# A nanobody against a bacterial glutaredoxin domain-containing protein

The starting design is a nanobody that sits on a mostly helical patch of a bacterial glutaredoxin domain-containing protein. Every structure and outcome here comes from prediction, with nothing measured at the bench.

Target: MTLFTKDDCVRCARLKRQFNLAAMEVRVEVLDDTNSSALAHLAWHSLVEVARKNLPVLVLDDSSTEADFGRIEHLLTRRAIQYGVVFRPPSPRPGCESGQCRMN

Starting nanobody: QVQLQESGGGLVQPGGSLRLSCAASGSPISRYAGGWYRQPPGKQREWVATIDRKLGTLYADSVKGRFAISRDNAKNTVYLQMNDLKPEDTAVYYCNAVYDLEQSWGQGTQVTVSS

Backbone model:
């Protein structure tokens, strides 16, 4: 499993704080012009156009991809549970405590 | 194992054009992402352009709008069209091919832009 990120990505930093990605066997790749291996790995997955528009991008163990942040968070939560790794769940927004923000 | 050989380098005046070719052998280039890198005199190798297997392209800001990366899987070749060349484009240009985390490199071709 690989997470493509950038240094100036607020959502990427949030995931790194929520999850011990290394303990979950998630490879973190930082995209910048000086990191030729990360750019090359992104291109092998055919994610150039996706990553131009949106980061972070998750590549699953089956090489399928996810670019939706909420789905990435969900997939990483499941992986943390599978690996027995403690994680910080996302803080619900104030309007979600009433049960009106269901997982669907 | 894929083997790469660059060609098409040379001496050109500012404003001129060159087309670099990267011929692959030993494996189909269609299995790989393609890339071009350059090493200016006295500087570290820097990324120039990338083409993925679905023809998505990405360029360094310094070459955007002047350079075009392409591939021809039938000819087993990756190209770099360089237009409006400037003295700062002077470098050894390297082709690269990527399979998962593995990178293969050519030997390089010299491009010199001088009046």
């Amino acid at each position: 499993m690989t997470l493509f990120t950038k240094d100036d990505c607020v959502r990427c930093a949030r995931l790194k704080r929520q999850f011990n990605l290394a303990a979950m066997e998630v490879r973190v790749e930082v995209l910048d012009d000086t990191n030729s291996s990360a750019l090359a790995h992104l291109a092998w997955h055919s994610l150039v156009e996706v990553a131009r528009k949106n980061l972070p991008v998750l590549v699953l163990d089956d090489s399928s991809t996810e670019a939706d942040f909420g789905r990435i968070e969900h997939l990483l939560t499941r992986r943390a549970i599978q690996y027995g790794v403690v994680f910080r769940p996302p803080s619900p927004r104030p309007g979600c405590e009433s049960g009106q923000c269901r997982m669907n | 194992q894929v083997q790469l050989q660059e060609s098409g380098g040379g001496l050109v005046q500012p404003g001129g054009s060159l087309r670099l070719s990267c011929a692959a052998s030993g494996s189909p280039i269609s299995r790989y992402a393609g890339g071009w890198y350059r090493q200016p005199p006295g500087k570290q190798r820097e990324w120039v352009a990338t083409i993925d297997r679905k023809l998505g392209t990405l360029y360094a800001d310094s070459v955007k709008g002047r350079f075009a990366i392409s591939r021809d899987n039938a000819k087993n070749t990756v190209y770099l069209q360089m237009n409006d060349l400037k003295p700062e484009d002077t470098a050894v240009y390297y082709c690269n091919a990527v399979y998962d985390l593995e990178q293969s490199w050519g030997q390089g071709t010299q491009v010199t832009v001088s009046s």

Numbering is sequential along each chain, with no antibody scheme. The binder's CDR1 meets target A43 and W44, CDR2 runs from there to target R52, and CDR3 covers target R27, A40, H41 and W44. Framework residues Y37 and W47 rest against target D33, S36 and L39. All swaps are in the binder, and each mutant is made from and compared with the current lead.

## The loops around target A40 and W44

What follows from A to V at position 33, T to Y at 57 and Y to P at 99?

Result: A large predicted loss, with no reliable pose. Binder A33 lies against target A43 and W44, Y99 against W44, and the T57 backbone hydrogen-bonds to target R52. Crowding or lost aromatic packing could be responsible. The starting design remains the lead.

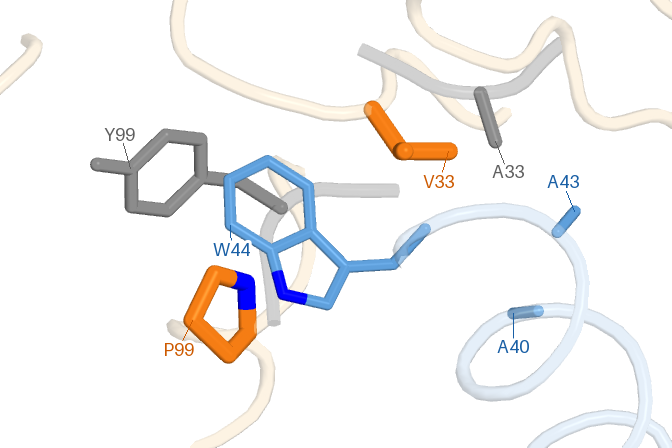
A to V at 33 and Y to P at 99 near target A40, A43 and W44, with old side chains gray, new ones orange and target residues blue. Only one of the repeated predictions is pictured each time, with dashes for its possible hydrogen bonds; the text follows the consensus of the predictions, so the two can differ.

How does V to W at position 98 fare with E to R at 102?

Result: The pair is predicted to strengthen binding and becomes the current lead. Binder V98 touches only target A40, whereas tryptophan also reaches S37 and H41. Binder W47 gains contact with target S36, and L58 with target L39, though D100 loses its hydrogen bond to target H41. Broader packing may help, but position 102, despite having no stable contact before or after, could also contribute.

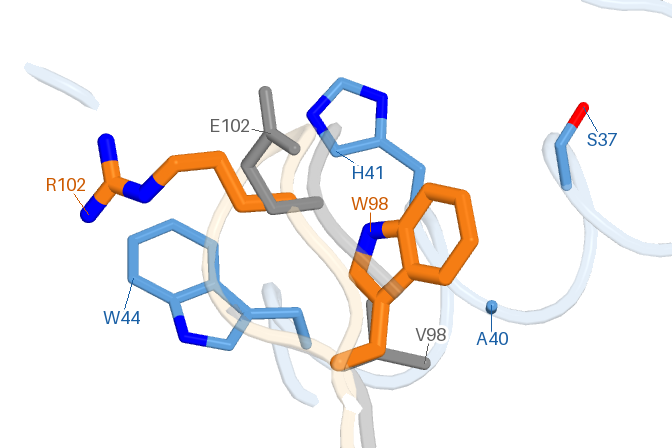
V to W at 98 and E to R at 102, with target S37, A40, H41 and W44.

## CDR2 and the contacts beside target W44

What about I to L at position 51 and T to D at 57?

Result: The modelled interaction gets much weaker, and the pose becomes uncertain. Binder I51 only grazes target A43, and T57 bonds through its backbone, so the contacts offer no clear explanation.

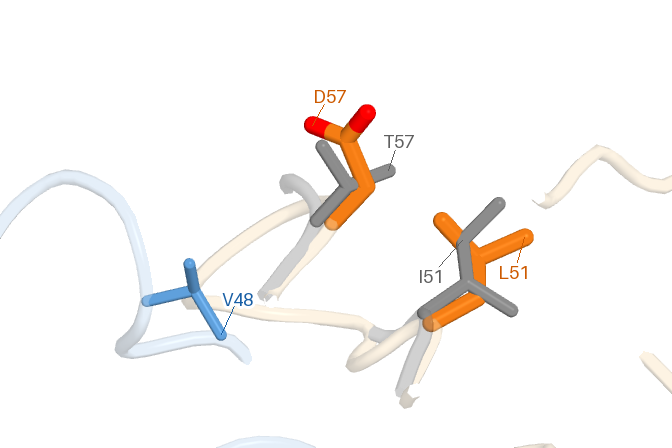
T to D at 57 and I to L at 51, overlaid on the lead's pose, with target V48.

What happens with D to Y at position 52 and R to L at 53?

Result: This mutant is predicted to be highly deleterious and finds no dependable pose. Binder D52 fits against target A43, S46 and V48 and hydrogen-bonds to the V48 backbone. R53 lies on target W44 and bonds to its backbone. Tyrosine may be too bulky, and leucine's side chain cannot hydrogen-bond.

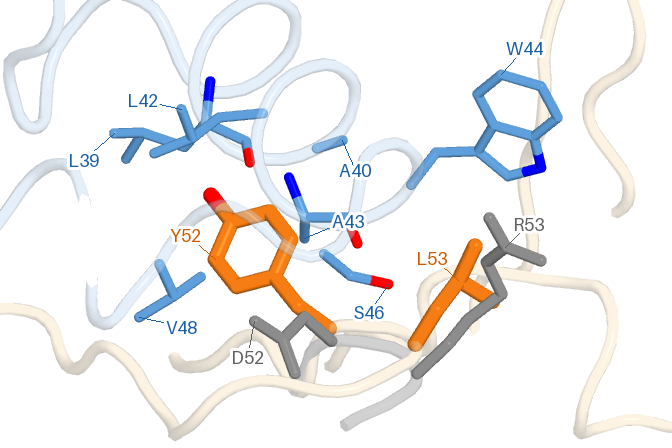
D to Y at 52 and R to L at 53, overlaid on the lead's pose, with target A43, W44, S46 and V48.

How do T to A at position 57, Y to N at 99 and D to N at 100 combine?

Result: They are expected to hurt greatly, leaving placement unresolved. Binder Y99 and D100 both touch target W44, so losing the ring or the charge may matter. Alanine can in principle keep the backbone bond at 57.

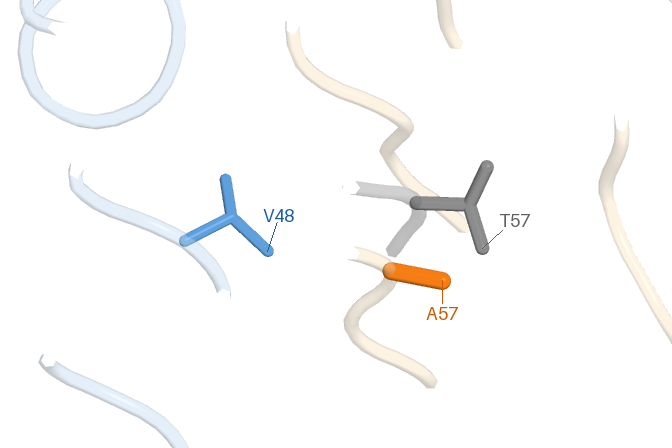
T to A at 57, with target V48.

What comes of K to N at position 54, Y to V at 59 and Y to R at 99?

Result: Predicted binding weakens sharply, without a trustworthy pose. Binder K54 rests on target S46, while Y59 has no lasting contact. Removing Y99's ring from target W44 again accompanies a loss, which is suggestive but does not isolate it.

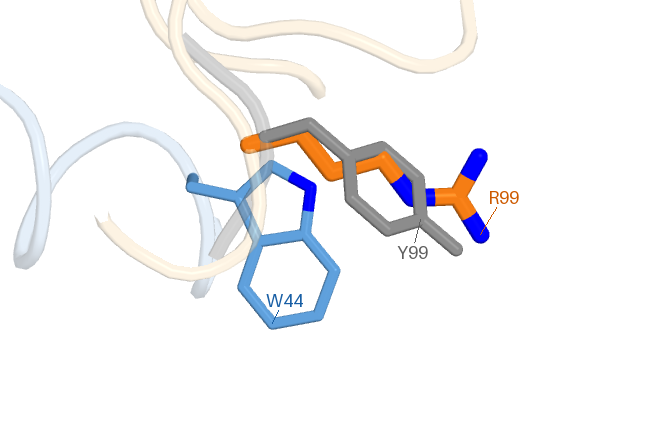
Y to R at 99, overlaid on the lead's pose, with target W44.

What is the effect of R to K at position 31 and I to F at 51?

Result: A large predicted loss, with no settled pose. Lysine could preserve binder R31's backbone bond to target W44, and I51 hardly reaches the target. Position 51 may instead support CDR2's shape.

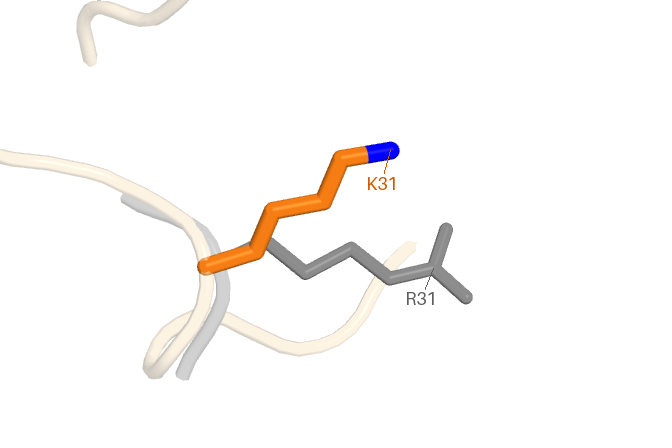
R to K at 31, overlaid on the lead's pose, with no target residue near enough to draw.

Where do T to L at position 50, L to M at 58 and L to P at 101 leave the design?

Result: The modelled interaction gets far weaker. Binder L50 packs against target L39 and A43, which threonine only brushes, and W98 reaches target W44. However, position 58 keeps target V48 but loses L39, and P101 leaves target R27 and H41. Binder R31 and A33 also lose target W44, and W47 loses target S36. These losses, perhaps with proline distorting CDR3, may outweigh the new packing.

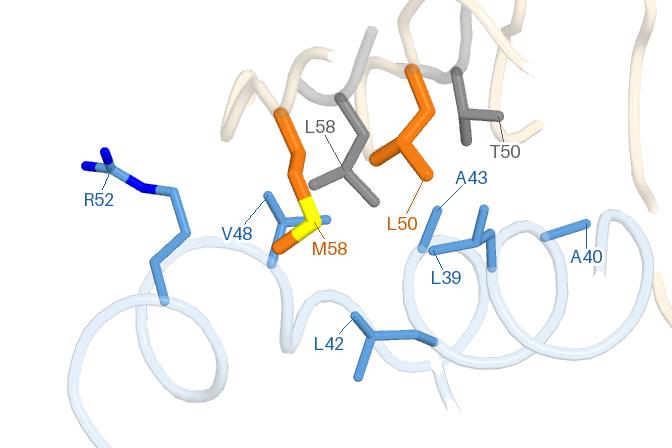
L to M at 58 and T to L at 50, with target L39, A43 and V48.

What do R to K at position 53, K to I at 54 and T to P at 57 do?

Result: They are predicted to weaken binding severely, and no convincing pose emerges. Lysine may not reproduce binder R53's hold on target W44, and isoleucine puts a branched hydrophobe beside target S46. Proline lacks an amide hydrogen and restricts the backbone that bonds to target R52.

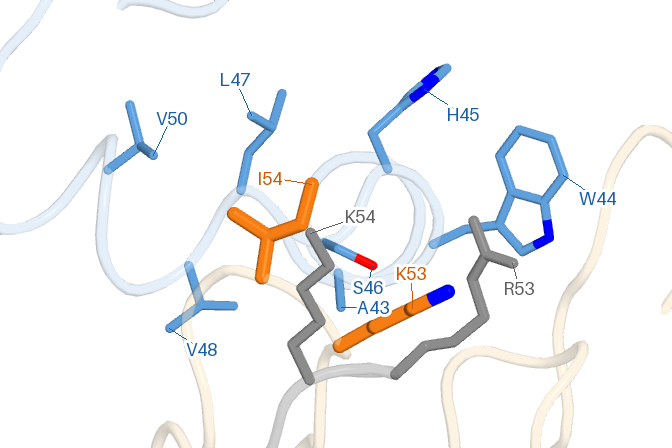
R to K at 53 and K to I at 54, overlaid on the lead's pose, with target W44 and S46.

## CDR1, CDR3 and the target's helical face

How does Y to F at position 32 fare with Y to G at 99?

Result: The pair is predicted to be strongly deleterious, with the pose undetermined. Binder Y32 just skims target W44 and loses only a hydroxyl. Glycine removes Y99's whole ring from that tryptophan, making it the likelier cause.

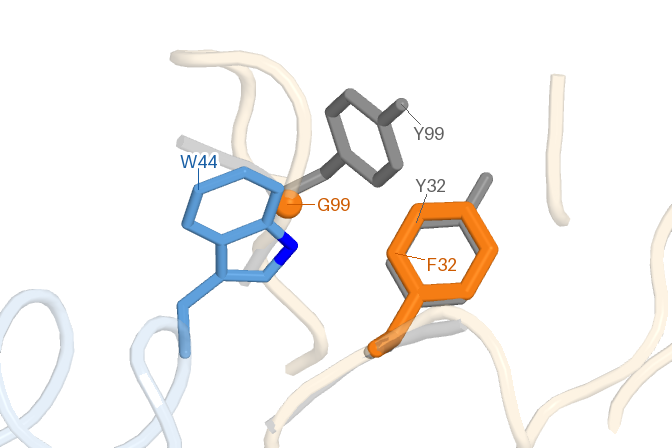
Y to G at 99 and Y to F at 32, overlaid on the lead's pose, with target W44.

What about Y to L at position 32, L to N at 58 and L to Y at 101?

Result: These are expected to hurt badly, and placement is unreliable. The swaps remove a ring near target W44, put a polar group by hydrophobic target L39 and V48, and add bulk by target R27 and H41. Any could contribute.

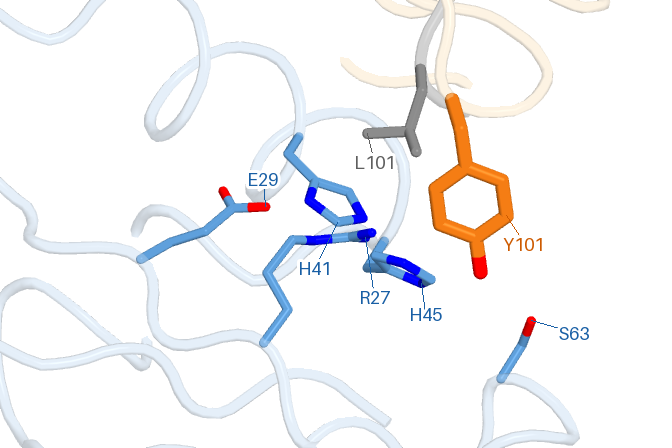
L to Y at 101, with target R27, E29 and H41.

What follows from T to Y at position 50, T to A at 57 and W to V at 98?

Result: A predicted gain, and this mutant becomes the current lead. Binder Y50 packs across target L39, A40 and A43, plausibly filling space that threonine leaves open. A57 keeps the backbone bond to target R52, and the restored V98 touches only target A40. Binder D61 gains a backbone bond to target D33, while R31 and A33 lose target W44 and L58 loses target L39. No swap earns sole credit, but neither T57 nor W98 is indispensable.

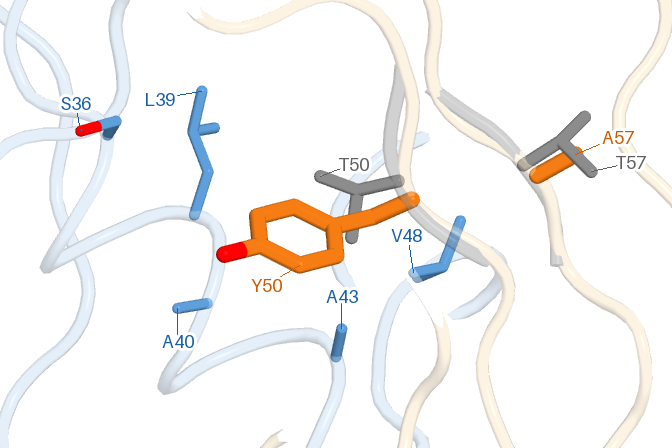
T to Y at 50 and T to A at 57, with target L39, A40, A43 and V48.

## Around target V48, H41 and A43

What happens with D to K at position 52, G to K at 56 and L to R at 58?

Result: Predicted binding falls steeply, with no credible pose. Binder D52 bonds to target V48's backbone, L58 packs against its side chain, and G56 grazes target V48 and E49. Three long cations may crowd this patch or repel target R52.

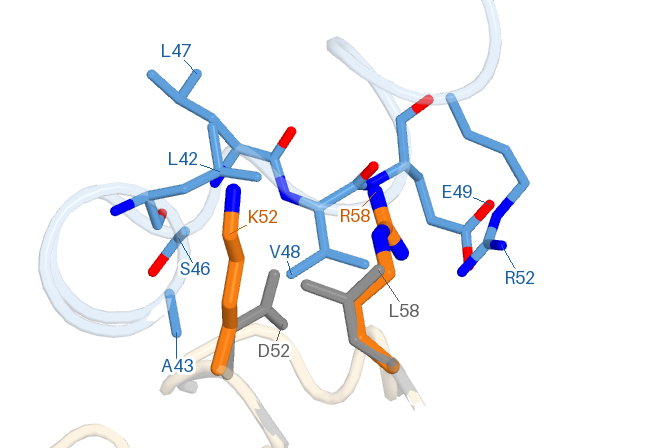
D to K at 52 and L to R at 58, overlaid on the lead's pose, with target S46, V48, E49 and R52.

What does Q to E at position 103 do alone?

Result: It brings a large predicted loss and an uncertain pose. Binder Q103 lightly touches target S37 and A40, too little to explain this. Glutamate is similar in size, so its charge is a possible cause.

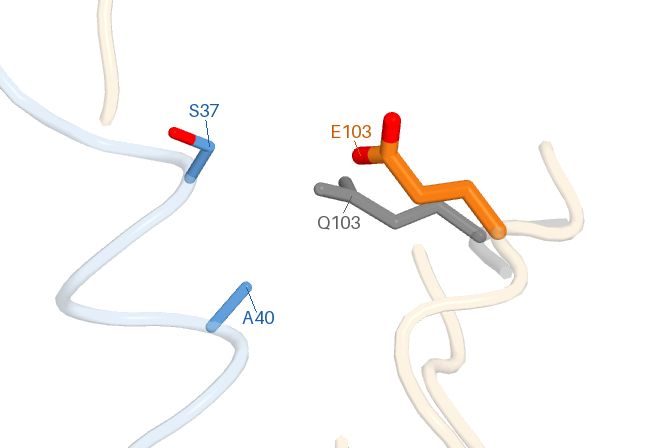
Q to E at 103, overlaid on the lead's pose, with target S37 and A40.

And L to Q at position 101?

Result: This swap is predicted to be beneficial and enters the current lead. Binder L101 packs against target H41, while glutamine only brushes target R27. Added contact cannot explain the gain; a flexible polar side chain may better suit this edge.

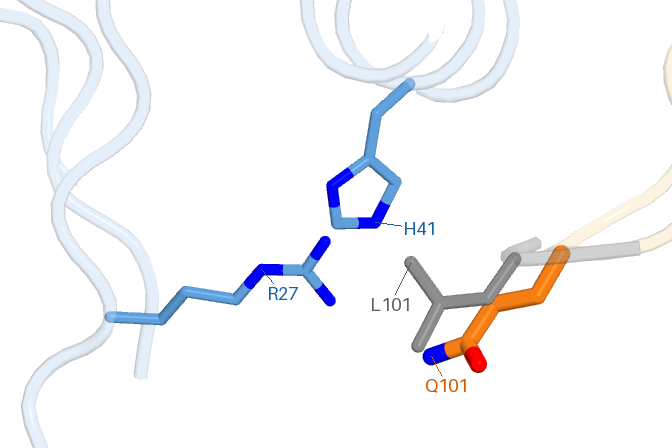
L to Q at 101, with target R27 and H41.

How does A to Y at position 33 fare?

Result: The modelled interaction gets much weaker and loses its defined pose. Binder A33 sits against target A43, probably with no room for a ring. The lead is unchanged.

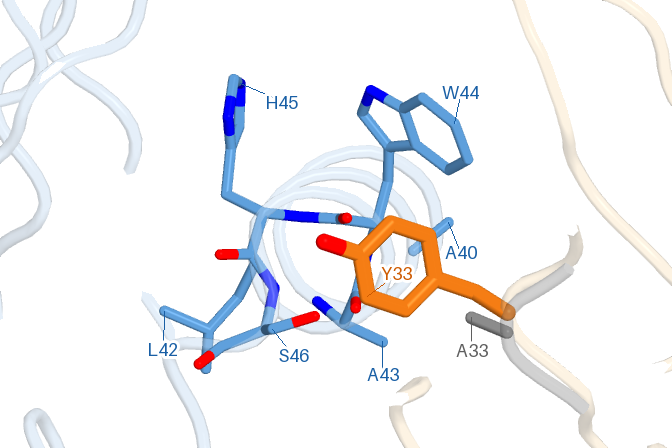
A to Y at 33, overlaid on the lead's pose, with target A40, A43 and W44.

## What this target wants

The best design carries Y50, A57, Q101 and R102. It has a confidently modelled interface and is predicted to bind far better than the start.

Final nanobody: QVQLQESGGGLVQPGGSLRLSCAASGSPISRYAGGWYRQPPGKQREWVAYIDRKLGALYADSVKGRFAISRDNAKNTVYLQMNDLKPEDTAVYYCNAVYDQRQSWGQGTQVTVSS

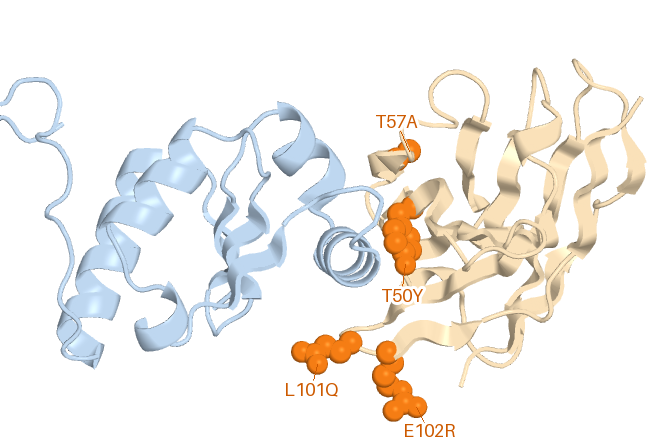
The final complex, with the target pale blue, the binder pale orange and side chains that differ from the start as orange spheres.

The predictions favor a small residue at binder position 33 against target A43, and an aromatic at 50 over target L39, A40 and A43. They favor keeping binder R53, Y99 and D100 around target W44, K54 by target S46, and D52 and hydrophobic L58 at target V48. Position 57 bonds to target R52 through its backbone, and alanine suffices. Binder V98 covers target A40, while framework Y37 and W47 extend the interface toward target S36 and D33. At 101, polar glutamine is preferred to leucine.

The clearest things to avoid are a bulky ring at 33 and glutamate at 103. Replacing binder I51, D52, R53, L58 or Y99 also looks risky, though those swaps come only in combinations.